Student: The target is an archaeal Lrp/AsnC family transcriptional regulator.

Target sequence: MPPFHWYLEGDRVVLNAYVLIKVASGHEKPVLSKLRELNNVDCADLVYGIYDIILKVSVKNVEELDDFVFGVIRQMEGVMETMTCICSGGEKDESS

Starting nanobody, numbered sequentially along the chain: QVQLQESGGGLVQPGGSLRLSCAASGFTFSDHFMSWVRQAPGEGREWVSSINPSGTSYFYAKSVKGRFTIARDNVKNTLYLLMDSLKSDDTAVYYCAKGIDGPGSEGWSWGQGTQVTVSS

Predicted structure:
Amino acid sequence: MPPFHWYLEGDRVVLNAYVLIKVASGHEKPVLSKLRELNNVDCADLVYGIYDIILKVSVKNVEELDDFVFGVIRQMEGVMETMTCICSGGEKDESS
Amino acid sequence: QVQLQESGGGLVQPGGSLRLSCAASGFTFSDHFMSWVRQAPGEGREWVSSINPSGTSYFYAKSVKGRFTIARDNVKNTLYLLMDSLKSDDTAVYYCAKGIDGPGSEGWSWGQGTQVTVSS
Repeated sequence: MPPFHWYLEGDRVVLNAYVLIKVASGHEKPVLSKLRELNNVDCADLVYGIYDIILKVSVKNVEELDDFVFGVIRQMEGVMETMTCICSGGEKDESS
Repeated sequence: QVQLQESGGGLVQPGGSLRLSCAASGFTFSDHFMSWVRQAPGEGREWVSSINPSGTSYFYAKSVKGRFTIARDNVKNTLYLLMDSLKSDDTAVYYCAKGIDGPGSEGWSWGQGTQVTVSS
């Protein structure tokens, strides 16, 4: 029996997003390795297509997501372009 | 010109604590993400932590999460790294870094570094 008298503390939404990354030629493996060292990155993979890397991230909210993308991901040498796709949760909208 | 000067390193025992400081000048400190990066002997540089301009968002490498705390004082133009529960693997030169602001921007600006040595 899960301890139902202990509902998950903080029904706060952890925001999940996918970030697609385009890197400069030759930077695919170095950037991938660095992304996998980040605490907020759930997984990261090389992909074929317009983008070179896809990663799944977990953050608290949209503001933290923007800070992570602009302040951490885009600071990596070789990162040229990012595109963020926020996962649709749909269940809870905390006023903000 | 961007100037970054780290201080506060030293010799500590495992489990000990240190507080690193980085004095910044030559740019508008409060407009920039700031980072700590470290380099152990014979290894490449490893990103440790970053903090947004206002100090409301901060990020850590998996290896230091829960042990290190990044902070900034935008009045004094100073970046901090509070290190707790230090291990021998934390031995490195620690650098304060100003990163690029966006895609295609310039590379990182670094200070001279401060040595942290964790040994019994």

The structures and binding effects here are computed, and only experiments could confirm them.

What is the binding consequence of Gly99→Ile in the binder's CDR3, where the glycine just grazes the target's Gln75?

Tutor: Reduced binding is predicted, so the starting design remains our reference, the best so far. The mutant has no reliable pose. A bulky, branched side chain may crowd this loop or change its shape.

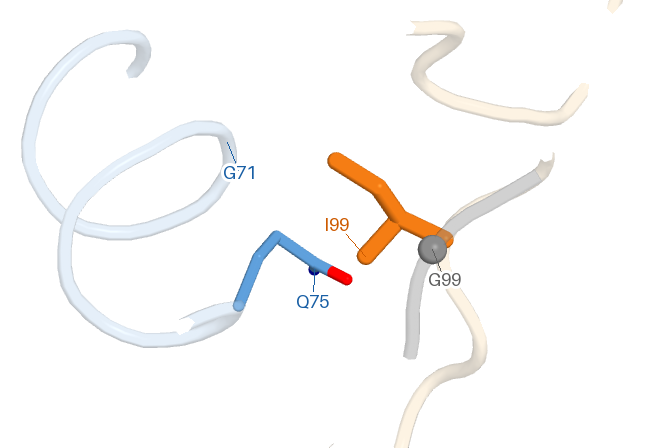
Gly99→Ile near target Gly71 and Gln75, with the old residue in gray, the new one in orange and target residues in blue. Throughout, dashed lines are the polar contacts of just the one model drawn; a bond that most other predictions lack is treated as absent in the text.

Student: The binder's Phe59, in CDR2, rests against Glu64, Asp67, Phe68 and Val72 on a helical stretch of the target. Does Phe59→Tyr make it stick better?

Tutor: No, predicted binding is far worse, and the placement becomes uncertain. Tyrosine adds only a hydroxyl, but burying that polar group against Phe68 and Val72 without a partner could be costly.

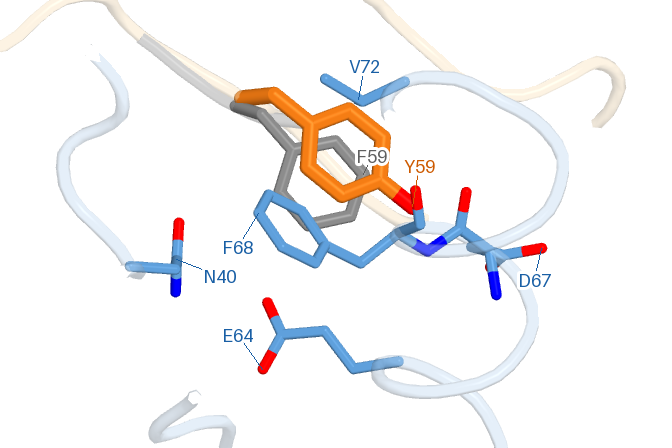
Phe59→Tyr with target Glu64, Asp67, Phe68 and Val72.

Student: Ser57, also in CDR2, touches the target's Asp67 and hydrogen-bonds to it. Does Ser57→Tyr weaken binding?

Tutor: Yes, greatly, according to the prediction. No dependable pose emerges, but the large ring probably carries its hydroxyl too far out to replace serine's bond.

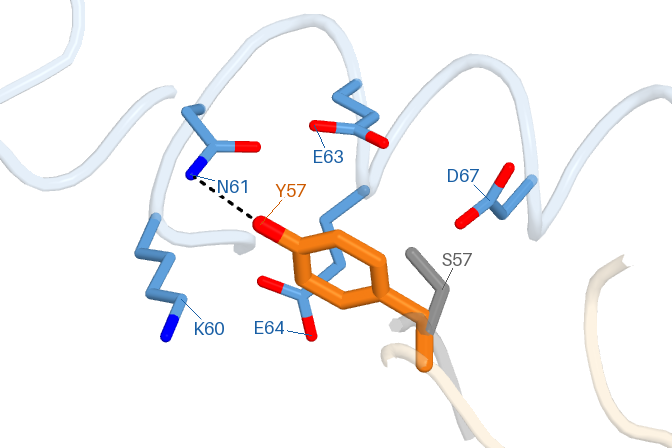
Ser57→Tyr with target Glu63, Glu64 and Asp67.

Student: What follows from Phe59→Asp, which replaces the ring lying against the target's Phe68, Val72 and their acidic neighbours?

Tutor: Sharply reduced binding is expected, with no clear docking position. Aspartate likely gives up hydrophobic packing while bringing a negative charge close to the target's Glu64 and Asp67.

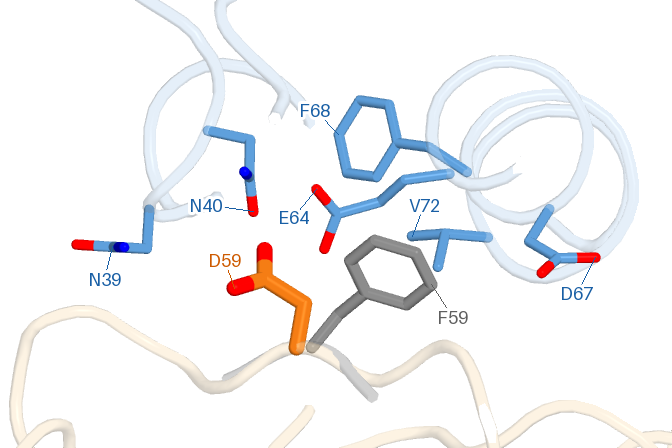
Phe59→Asp with target Glu64, Asp67, Phe68 and Val72.

Student: Trp108 in CDR3 leans on the target's Gln75 and hydrogen-bonds to its backbone. Does Trp108→His improve the hold?

Tutor: No, modelled binding is worse, and the new contacts are uncertain. Histidine can also donate a hydrogen bond, but its smaller ring may neither reach as far nor cover Gln75 as well.

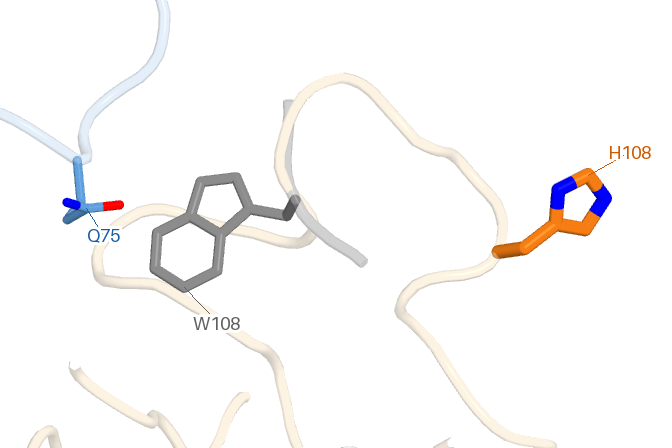
Trp108→His with target Gln75.

Student: Take Tyr58→Ala + Ile100→Gly + Ser105→Pro. Tyr58 in CDR2 only brushes the target's Glu64. In CDR3, Ile100 sits against the target's Gln75 and bonds to it through its own backbone, while Ser105 has no steady contact. Does the combination weaken binding?

Tutor: No, it is predicted to strengthen it greatly, and this mutant becomes the reference. Ala58 still brushes Glu64, Gly100 hardly meets Gln75, and Pro105 now packs against the target's Glu77. The binder's Gly104 gains a backbone-to-backbone hydrogen bond with the target's Arg74, and Trp108 bonds to the side chain of Gln75 instead of its backbone.

A flexible glycine and a rigid proline may together let CDR3 settle into a better shape, though the edits come together and none can take the credit alone.

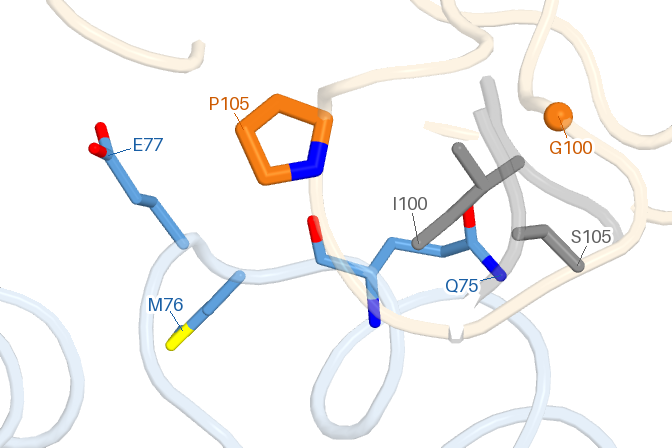
Ile100→Gly and Ser105→Pro with target Gln75, Met76 and Glu77.

Student: How would you summarise Phe33→His + Thr56→Gln + Gly104→Asn? Phe33 in CDR1 covers the target's Asp67, Phe70 and Gly71, Thr56 in CDR2 skims its Glu63, and Gly104 makes that backbone bond with Arg74.

Tutor: Much weaker predicted binding, with no trustworthy pose. Histidine may be too polar for the patch under Phe33, or asparagine may disturb the CDR3 turn, but the three effects cannot be separated.

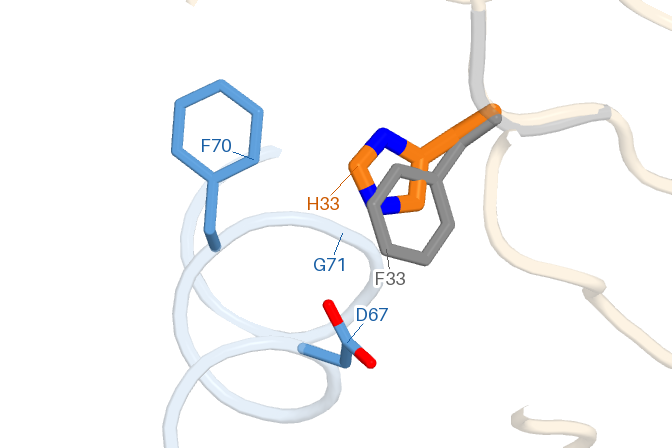
Phe33→His with target Asp67, Phe70 and Gly71.

Student: The binder's Pro105 lies against the target's Glu77. Does Pro105→Ile give tighter binding?

Tutor: No, computed binding is worse. Ile105 loses the packing against Glu77 and only grazes the target's Gln75. Its larger hydrophobic side chain may be a poor match for this polar spot.

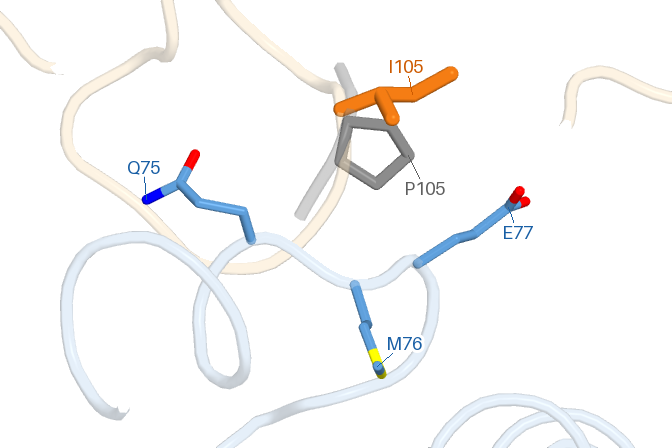
Pro105→Ile with target Gln75, Met76 and Glu77.

Student: The binder's Gly100 makes only glancing contact with the target's Gln75. Does Gly100→Pro weaken binding?

Tutor: Yes, the predicted loss is large, and the mutant cannot be placed with confidence. Proline restricts the backbone and removes its NH group, which both glycine and isoleucine have, so the loop may be unable to adopt its binding shape.

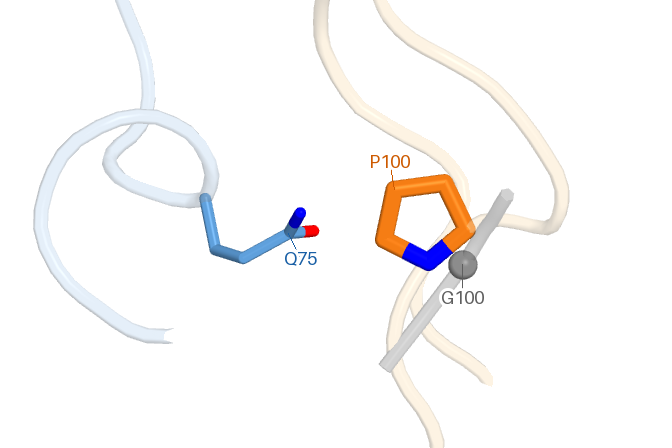
Gly100→Pro with target Gln75.

Student: What is the effect of Phe33→His + Asn52→Tyr + Trp108→Ser? Phe33 covers the target's Asp67, Phe70 and Gly71. Asn52 in CDR2 touches and hydrogen-bonds to Asp67, and Trp108 does the same with Gln75.

Tutor: Greatly reduced binding is expected, and no settled pose is found. Contacts in all three CDRs change at once, so packing and hydrogen bonds could both suffer, with each edit's share unknown.

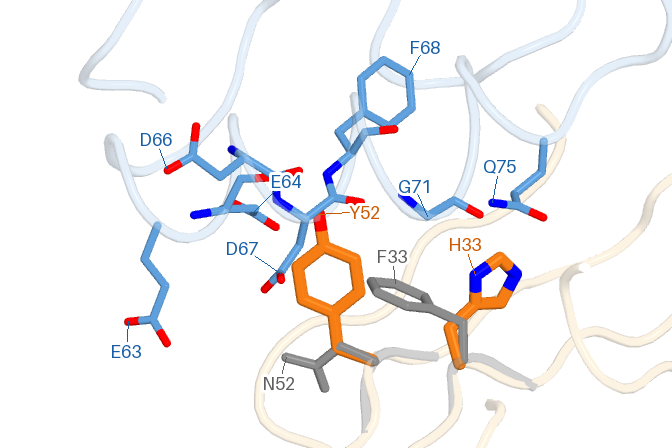
Phe33→His and Asn52→Tyr with target residues including Glu64, Asp67 and Gly71.

Student: Returning to the proline that rests on the target's Glu77, does Pro105→Thr make the binder stick better?

Tutor: No, predicted binding stays roughly where it was, and the reference keeps proline. Thr105 only lightly touches the target's Gln75 and Glu77, so close packing on Glu77 seems dispensable. Being smaller and more polar than isoleucine may make threonine easier to accommodate.

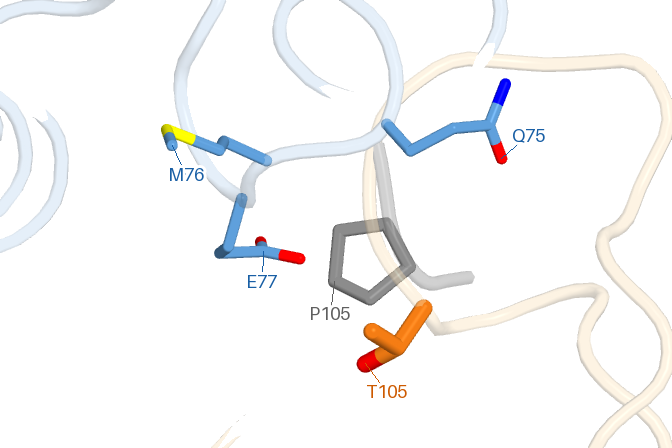
Pro105→Thr with target Gln75, Met76 and Glu77.

Student: Ser57→Arg replaces the binder's small hydrogen-bond partner for the target's Asp67 with a positive side chain. Does that weaken binding?

Tutor: Yes, by a wide margin in the prediction. Yet Arg57 forms a salt bridge with Asp67 and packs against it and the target's Glu63 and Glu64, so the contacts don't explain the loss. Perhaps ordering a long side chain and stripping away its water costs more than the salt bridge returns.

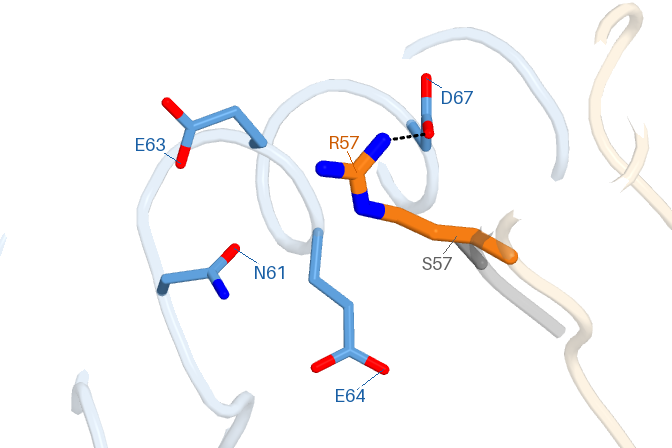
Ser57→Arg with target Glu63, Glu64 and Asp67.

Student: What happens with Phe33→Leu + Ser57→Thr + Phe59→Tyr? All three original residues meet the target's Asp67. Phe33 also covers its Phe70 and Gly71, and Phe59 its Glu64, Phe68 and Val72.

Tutor: Modelled binding falls steeply, leaving no reliable contacts to read. Phe59→Tyr alone is very damaging in the starting design and might be enough here, so this says little about the other two edits.

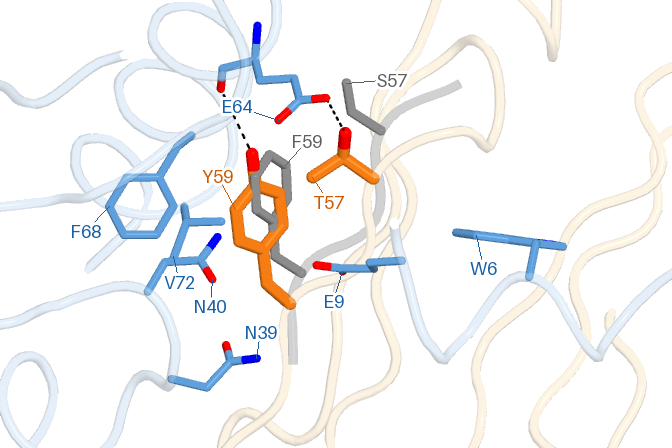
Phe59→Tyr and Ser57→Thr with target residues including Glu64, Phe68 and Val72.

Student: In the reference, Gly99 still just grazes the target's Gln75. Does Gly99→Val improve binding?

Tutor: Yes, predicted binding improves, and this mutant becomes the reference. Val99 packs against Gln75, and the backbone of the binder's Gly102 gains a hydrogen bond to the same residue. Valine plausibly fills a small gap and steadies the loop.

Isoleucine may be too large for that gap, but its result comes from the starting CDR3, with Ile100 next door. Either size or the surrounding loop could explain the difference.

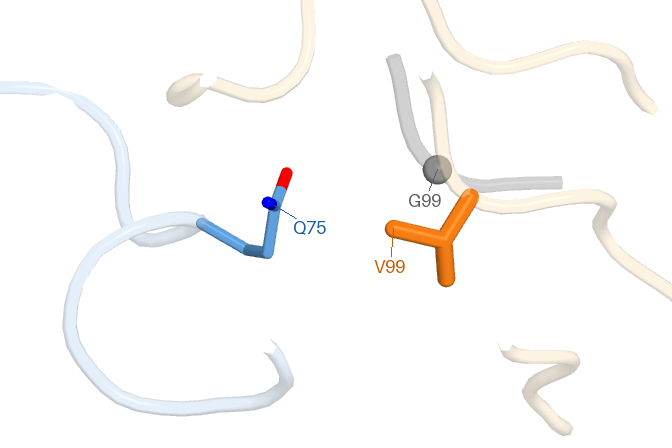
Gly99→Val with target Gln75.

Student: Consider Phe33→Trp + Phe59→Asn + Pro105→Thr. The two phenylalanines lie on the target's helical surface around Asp67, and the proline meets its Glu77. Is binding weakened?

Tutor: Yes, it is computed to be far weaker, with no convincing pose. Pro105→Thr alone is about neutral in the previous reference, so suspicion falls on the other edits. Tryptophan may crowd the helix, and asparagine would give up aromatic packing.

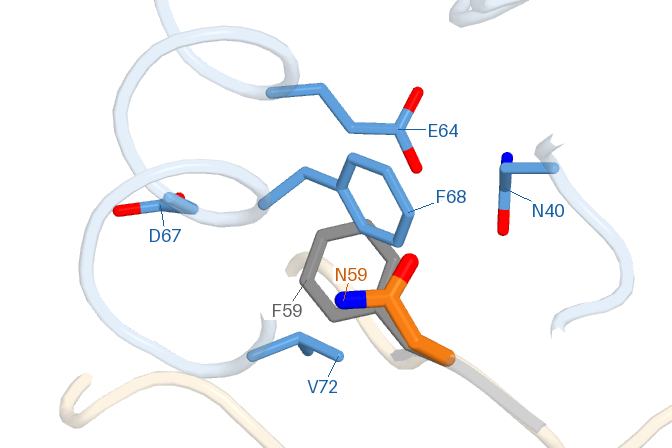
Phe59→Asn with target Glu64, Asp67, Phe68 and Val72.

Student: What is the consequence of Phe59→Tyr alone in the current reference, where Phe59 still contacts the target's Glu64, Asp67, Phe68 and Val72?

Tutor: Greatly reduced binding is again predicted, and the pose is again uncertain. The changes in and around the binding loops apparently do nothing to accommodate the extra hydroxyl.

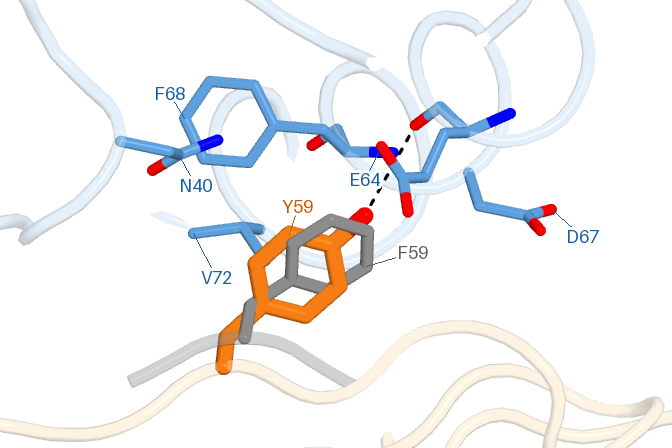
Phe59→Tyr with target Asn40, Glu64, Asp67, Phe68 and Val72.

Student: Which design ranks highest overall?

Tutor: The one carrying Tyr58→Ala + Gly99→Val + Ile100→Gly + Ser105→Pro. It is predicted to bind far better than the start, with a confidently modelled interface.

Its sequence: QVQLQESGGGLVQPGGSLRLSCAASGFTFSDHFMSWVRQAPGEGREWVSSINPSGTSAFYAKSVKGRFTIARDNVKNTLYLLMDSLKSDDTAVYYCAKVGDGPGPEGWSWGQGTQVTVSS

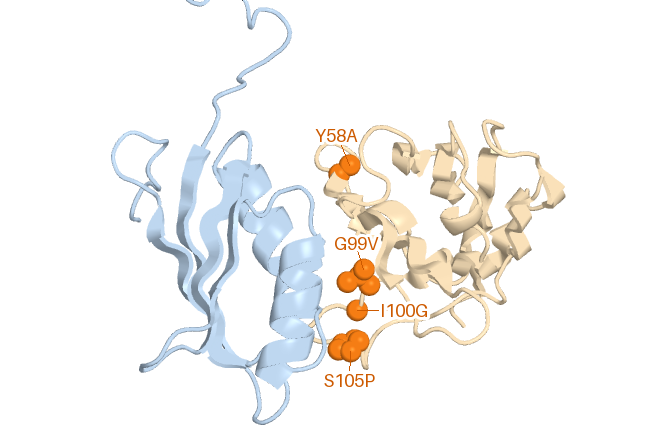
The whole final complex, with the target in pale blue, the binder in pale orange and side chains that differ from the start as orange spheres.

Student: What does this target want from a binder?

Tutor: On the target's helical surface around Asp67, the predictions favor nonpolar aromatic rings beside short hydrogen-bonding side chains. The clearest cases are the binder's Phe59, where tyrosine and aspartate both fare badly, and Ser57, where tyrosine and arginine do. Phe33 and Asn52 fit the pattern, though they are only ever changed alongside other residues.

Around the target's Arg74, Gln75 and Glu77, the predictions favor a CDR3 with valine at 99, glycine at 100, proline or threonine at 105 and tryptophan at 108, with the backbones of Gly102 and Gly104 supplying hydrogen bonds. They disfavor proline at 100, isoleucine at 105 and, at least in the starting loop, isoleucine at 99 and histidine at 108.

The binder's framework also takes part, although no edit tests it. Trp47 rests on the target's Leu38 and Val72, while Tyr60, Lys62 and Lys65 engage its Arg36 to Asn39 stretch through packing and hydrogen bonds to the backbone. Overall, the predictions favor preserving the contacts around Asp67, avoiding extra bulk or charge there, and adjusting how CDR3 fits around Gln75.